# Designing a minibinder against a DNA packaging protein

The target is a DNA packaging protein.

Target sequence: MAVSVDDVKKVLYLDGTDDDVLLQAYIDAAEQYVKGAIGDGDAFYVQSNVLPLFDMAVKSLAATYYQYRLSMSDIQTYEIDLTVNSIIGQLRGRYDVWEASQNETTNQPSEPHN

Starting binder sequence: SAEDLPLTPEQREDARNIYLFDRAIAEMAGDPDLARRVFDLLVRRFARKYGVDEEDMADWFRSL

Here is the predicted structure of the unmutated complex.
């Protein structure tokens, strides 16, 4: 199950539906950002040892977009969550190994991971 | 026109910063229907917030 607007509202302690459209845009953008930073092979993200971390990163980043937006009106700066960056870094390493294993199953020589 | 919008400089800065941020996010999201819905939401919200006509608000956002 993909990250929902309600999942993000729980993190942000939001009530009501006034920002649902914005939160959906933030979730979709966060998903694109995280996949862009890791890799776009969709089969990677459905794995049981990947999906929970991916969902956590997406949820946390979408919440960060919302909080950053609020800070623009307060002239305050929020730091990006270091946890999101740590998850991305971990999953990049796992993605490279996973991608190489996909090449081996096709009986094609794989290039060394750079 | 966008130049006739009856907003103070502070109100313009507020609306501009939020609109440009949400526009950039909607572009990253890559869903044109969702982007349209975000635009419509912001127009309605800021028009209500500052007591200006929705179409004038939309025209101003489009000029940014």
């Amino acid at each position: 199950m993909a990250v929902s607007v309600d999942d993000v509202k729980k993190v942000l302690y939001l009530d009501g539906t006034d920002d649902d459209v914005l939160l959906q845009a933030y979730i979709d953008a966060a998903e694109q950002y995280v996949k862009g930073a890791i890799g776009d092979g969709d089969a990677f993200y459905v794995q049981s040892n990947v999906l929970p971390l991916f969902d956590m990163a997406v949820k946390s980043l979408a919440a960060t977009y919302y909080q950053y937006r609020l800070s623009m009106s307060d002239i305050q700066t929020y730091e990006i969550d270091l946890t999101v960056n740590s998850i991305i870094g971990q999953l990049r390493g796992r993605y490279d190994v996973w991608e190489a294993s996909q090449n081996e199953t096709t009986n094609q020589p794989s290039e060394p991971h750079n | 026109s966008a130049e006739d919008l009856p907003l103070t400089p502070e109100q313009r800065e507020d609306a501009r910063n939020i609109y440009l941020f949400d526009r950039a996010i909607a572009e990253m999201a890559g869903d044109p229907d969702l982007a349209r819905r975000v635009f419509d939401l912001l127009v309605r919200r800021f028009a209500r917030k500052y007591g200006v006509d929705e179409e004038d608000m939309a025209d101003w956002f489009r000029s940014l």

All structures and binding effects described here are predicted by computation, and none has been measured.

## 1. R45→K

What happens when R45, in the binder's second helix, becomes lysine?

Result: Predicted binding is reduced, and the starting design remains the running best. R45 forms a salt bridge with target D19 and a hydrogen bond to the backbone of target D18, although it lies near the like charge of target R69. Lysine keeps the salt bridge and avoids R69, but loses the hydrogen bond. Binder L41 also loses contact with target L22, while binder D22 and V38 pick up target L22 and V21, respectively. Arginine's broad guanidinium group may engage this acidic loop more fully than a single amine can.

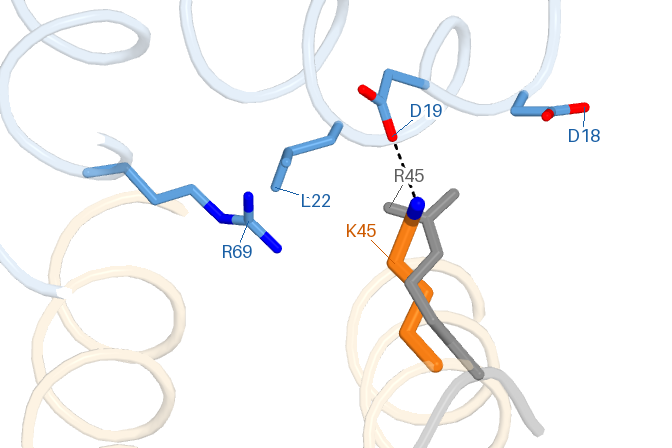
R45→K near target D18, D19, L22 and R69, with the old side chain in gray, the new one in orange and target residues in blue. Only one of the repeated predictions is pictured each time, with dashes for its possible hydrogen bonds; some don't hold up in repeat predictions, and the text doesn't count them.

## 2. F21→Y

What does adding a hydroxyl to F21, in the binder's first helix, do?

Result: The modelled interface improves, and F21→Y enters the running best. Phenylalanine lies among target Y26, Y65, Y68, R69 and M72. Tyrosine gives up Y26, keeps the others and adds a hydrogen bond to the backbone of Y65. Binder D22 also comes into contact with target L22. The gain probably comes from anchoring the ring with a polar bond while preserving most of its packing.

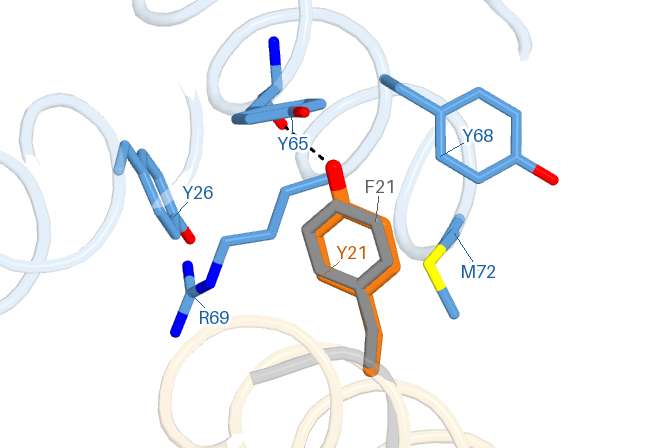
F21→Y with target Y26, Y65, Y68, R69 and M72.

## 3. I25→L

Does it matter whether the binder's first helix carries isoleucine or leucine at position 25?

Result: The leucine variant is predicted to bind more tightly, so the running best now carries F21→Y + I25→L. Isoleucine touches target Y26 and Y65. Leucine retains both and also reaches target A29. The two side chains are equal in size and similarly nonpolar, which points to shape: branching farther from the backbone seems to fit this surface better. Leucine's greater preference for helices may also contribute.

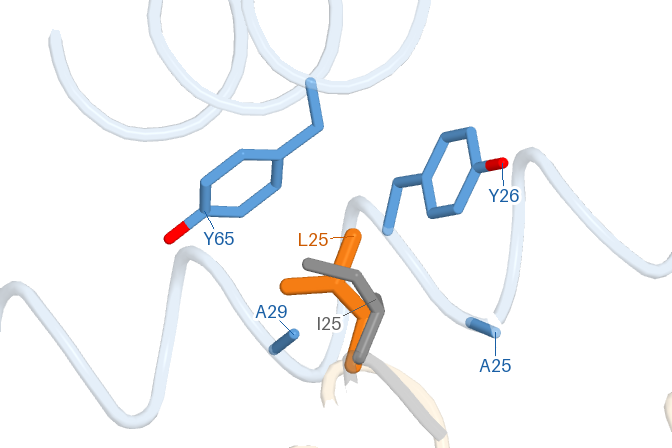
I25→L with target A25, Y26, A29 and Y65.

## 4. V38→M

How does the design respond when V38, in the binder's second helix, becomes the longer methionine?

Result: Predicted affinity decreases sharply, and the running best keeps V38. Valine rests against target L22. Methionine extends that contact to target V21 and A25, but binder I18 loses its contact with target R69. One interpretation is that the larger side chain shifts how the binder's helices sit on the target. Touching more residues locally need not improve the overall fit.

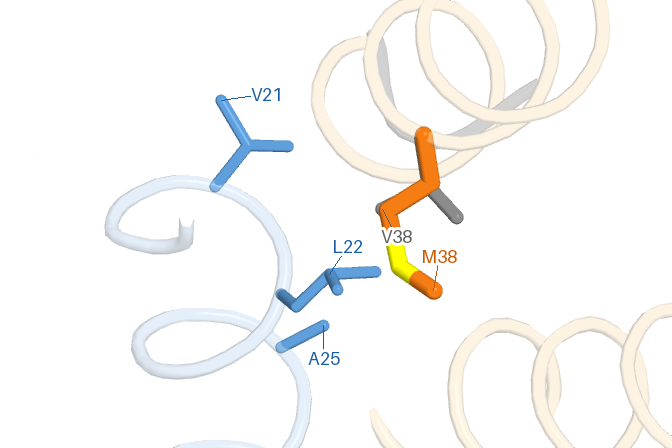
V38→M with target V21, L22 and A25.

## 5. M28→L

What follows from replacing M28, late in the binder's first helix, with leucine?

Result: Predicted binding is essentially unchanged, and M28 stays. In the running best, methionine lies against target A29 and Y33. Leucine keeps A29 and exchanges Y33 for Q32. The trade appears roughly even, suggesting that this position accepts either a flexible or a branched nonpolar side chain.

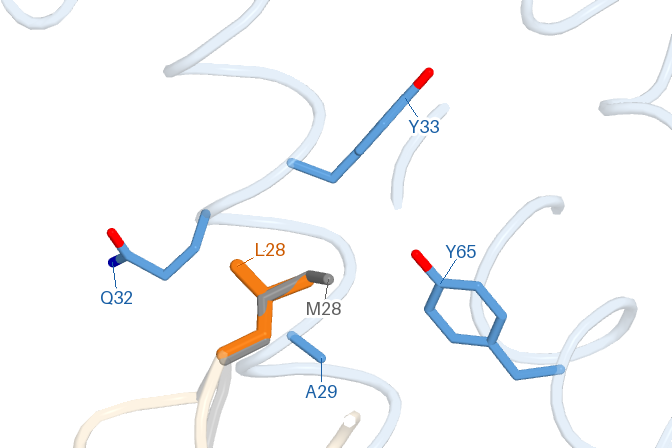
M28→L with target A29, Q32, Y33 and Y65.

## 6. Q11→E

What is the effect of a negative charge in place of Q11, in the binder's first helix?

Result: The replacement is predicted to be neutral and is not carried forward. Neither glutamine nor glutamate makes a lasting contact with the target, so the new charge presumably has little to attract or repel there. Binder I18 loses its contacts with target R69 and M72, with no evident cost in this variant.

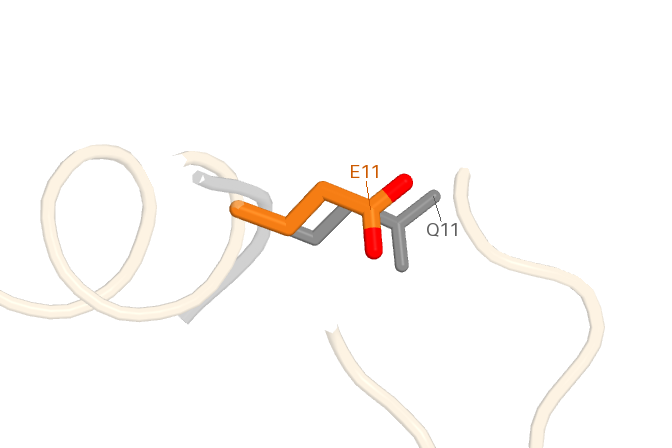
Q11→E, with no target residue near enough to be drawn.

## 7. D14→Y

What happens when an aromatic ring replaces the acidic D14 in the binder's first helix?

Result: Predicted affinity stays about the same, and the running best retains D14. Aspartate has no consistent partner on the target, whereas tyrosine reaches target S73. Meeting a small polar residue at the edge of the interface probably buries too little nonpolar surface to matter.

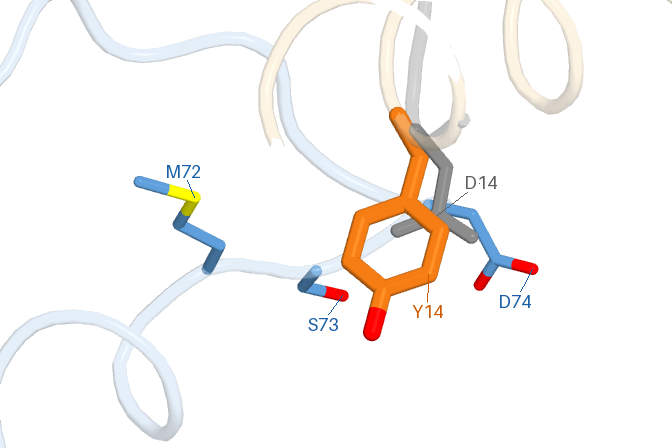
D14→Y with target M72, S73 and D74, the earlier binder superimposed on the new pose.

## 8. L42→Y

How does tyrosine fare in place of L42, in the binder's second helix?

Result: The modelled interface deteriorates markedly, so L42 stays. Leucine only grazes target R69, while tyrosine settles against target L22. Binder D22 then shifts its packing from target R69 to Y26, and binder A29 loses contact with target A29. The bulky ring seems to make room for itself at the expense of the first helix's fit. Even a residue with little direct contact may have limited space to grow.

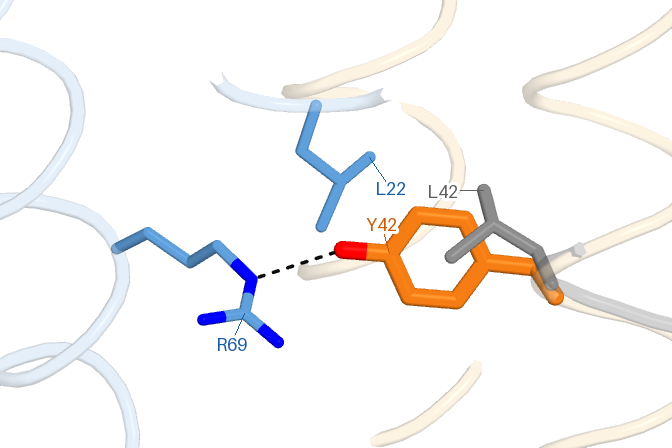
L42→Y with target L22 and R69.

## 9. A29→R

What does arginine do in place of A29, near the end of the binder's first helix?

Result: The replacement is predicted to be strongly deleterious, and the running best is unchanged. Binder A29 sits snugly against target D28 and A29. Arginine could in principle pair with D28, but the variant cannot be placed reliably on the target, so its contacts are unknown. A likely explanation is that the helices approach too closely here to admit a long side chain.

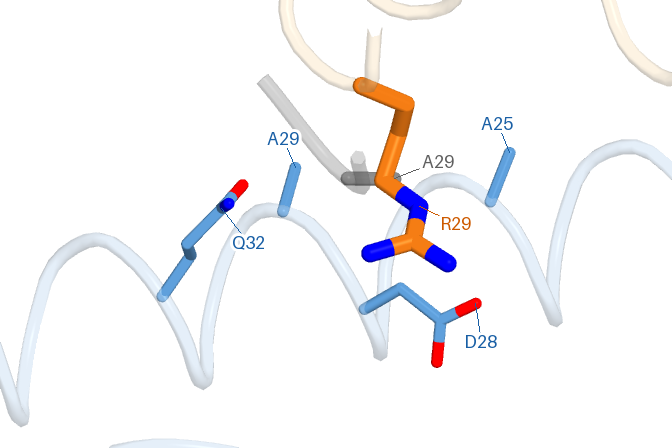
Binder A29→R with target A25, D28, A29 and Q32.

## 10. V38→D

What if V38, in the binder's second helix, becomes aspartate, which is similar in size but charged?

Result: This variant is predicted to bind far more weakly, and V38 is retained. Valine provides a nonpolar contact with target L22, while the aspartate variant has no dependable binding arrangement. Burying a charge beside leucine would carry a cost in lost hydration, and aspartate is also a poor helix former. Together with step 4, this suggests that the position needs a side chain that is both compact and nonpolar.

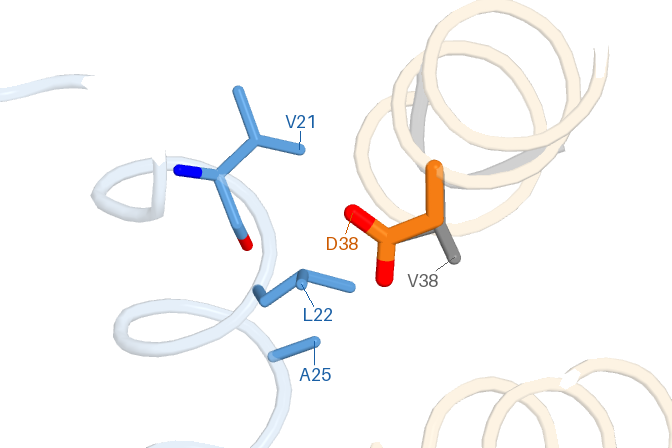
V38→D with target V21, L22 and A25, the variant superimposed on the earlier design's pose.

## 11. L41→K

What comes of replacing the nonpolar L41, in the binder's second helix, with lysine?

Result: Predicted binding is reduced, and the running best keeps L41. Leucine contacts target L22. Lysine turns instead to target D18, lying against it and forming a salt bridge and a hydrogen bond to its backbone. Binder R45 gains a salt bridge with D18 as well. These polar interactions must compete with water, and they apparently fail to repay the lost hydrophobic contact.

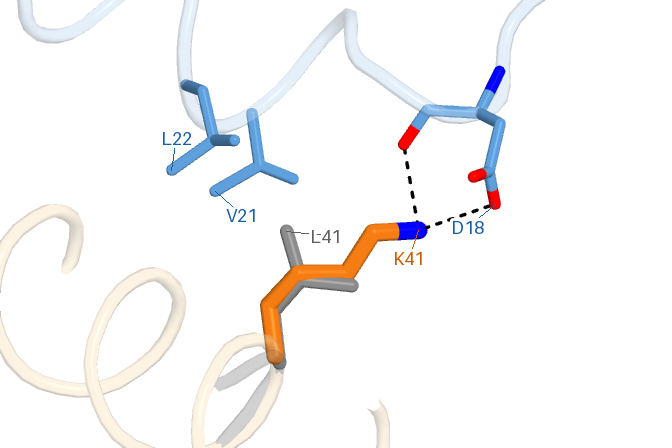
L41→K with target D18, V21 and L22.

## 12. L34→A

What happens when L34, early in the binder's second helix, is shortened to alanine?

Result: Predicted affinity decreases, and the replacement is dropped. Leucine lies across target Q24 and A25, whereas alanine maintains no contact with the target. Nearby, binder R37 also loses touch with target V21. Leucine probably helps hold this end of the second helix against the target, across a gap that a methyl group cannot span.

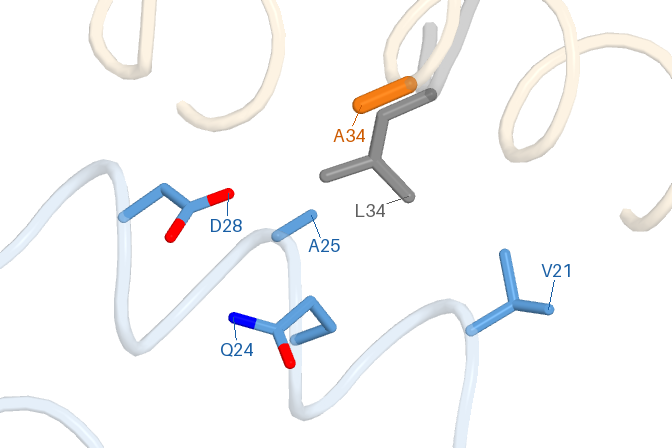
L34→A with target V21, Q24, A25 and D28.

## 13. L34→V

How does valine, intermediate in size, compare with leucine at the same binder position?

Result: The modelled interface deteriorates, leaving L34 in the running best. Valine keeps the contact with target A25 but misses Q24. Both shorter replacements therefore point to reach as the useful feature of leucine, although valine's weaker preference for helices may add to the cost.

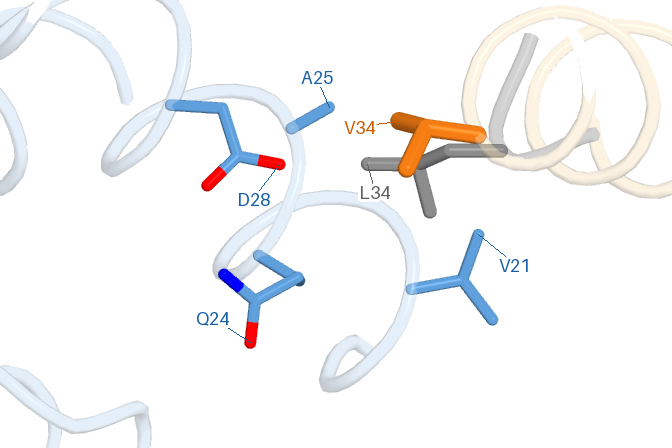
L34→V with target V21, Q24, A25 and D28.

## 14. D4→N

Does removing the charge from D4, in a loop near the binder's N-terminus, make a difference?

Result: Predicted binding is effectively unchanged, and D4 stays. Neither aspartate nor asparagine engages the target in any sustained way. The replacement preserves shape and lies outside the interface, which plausibly explains the neutral outcome.

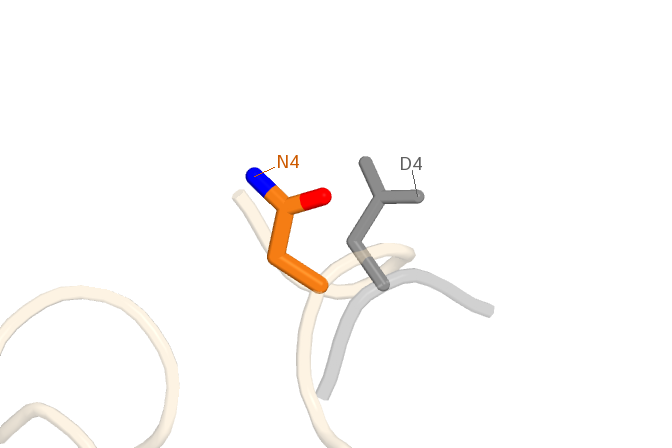
D4→N, with no target residue close enough to be shown.

## 15. Y21→I

What is the effect of replacing the aromatic Y21, in the binder's first helix, with the branched isoleucine?

Result: Predicted affinity decreases greatly, and the running best keeps Y21. Tyrosine nestles among target Y65, Y68, R69 and M72 and forms a hydrogen bond to the backbone of Y65. Isoleucine sustains none of these interactions. Binder A29 also loses target A29, although binder D22 gains packing against target Y26. Since phenylalanine also reaches this patch, the length and flat face of a ring appear to matter more than nonpolar character alone.

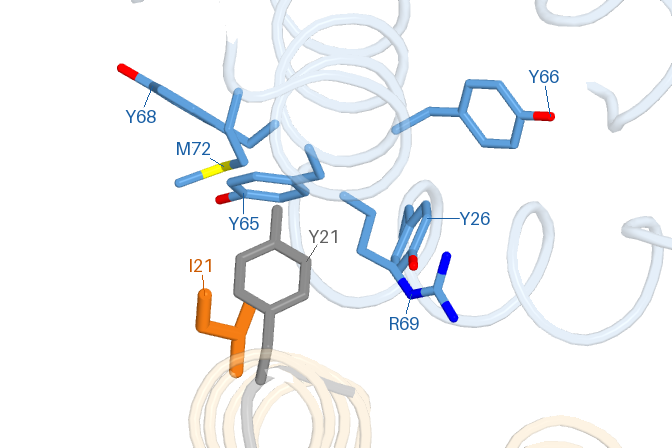
Y21→I with target Y26, Y65, Y66, Y68, R69 and M72.

## 16. A29→M

How does methionine, flexible and uncharged, fare in place of A29 in the binder's first helix?

Result: The variant is predicted to bind much more weakly, so alanine stays. Alanine fits closely against target D28 and A29, but with methionine the placement of the binder is too uncertain to assign contacts. Arginine in step 9 has the same effect, which suggests that size, more than charge, is the difficulty here.

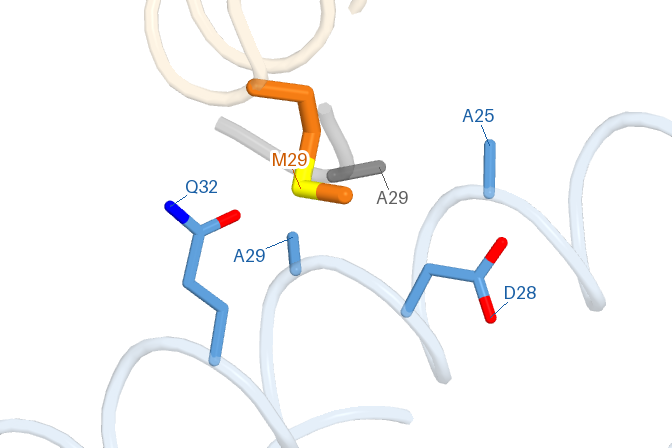
Binder A29→M with target A25, D28, A29 and Q32.

## The final design and what the target wants

The best design overall carries F21→Y + I25→L and is predicted to bind far more tightly than the starting design, with a confidently modelled interface.

Final binder sequence: SAEDLPLTPEQREDARNIYLYDRALAEMAGDPDLARRVFDLLVRRFARKYGVDEEDMADWFRSL

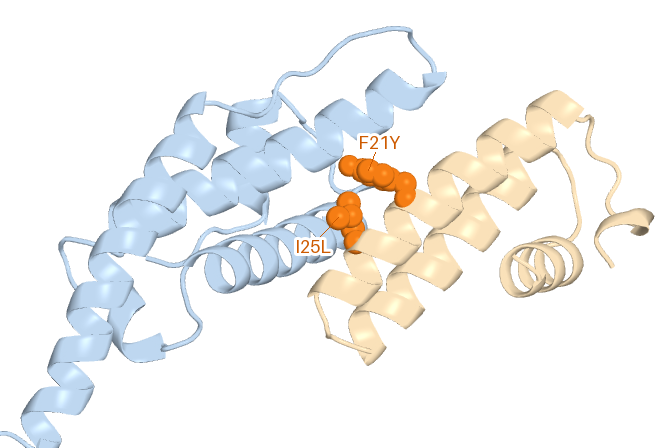
The whole final complex, with the target in pale blue, the binder in pale orange and the side chains of F21→Y + I25→L as orange spheres.

On the binder's first helix, the predictions favor an aromatic ring at position 21 against target Y65, Y68, R69 and M72, preferably tyrosine with its hydrogen bond to the Y65 backbone. They favor leucine at 25, against target Y26, A29 and Y65, and a small alanine at 29, while 28 accepts methionine or leucine. Binder D22 forms a hydrogen bond with target Y26 and a salt bridge with target R69, and binder I18 touches target R69 and M72, but no step replaces either.

On the second helix, the predictions favor nonpolar side chains of the appropriate length: leucine at 34 to reach target Q24 and A25, and compact valine at 38 with leucine at 41 to cover target L22. At binder position 45, arginine is preferred to lysine beside the target's acidic D18 and D19.

The predictions argue against long side chains at binder positions 29 and 38, tyrosine at 42, shortening 34, removing the ring at 21, and exchanging the nonpolar residues at 38 or 41 for charged ones. The replacements tried at the outlying positions 4, 11 and 14 make little predicted difference.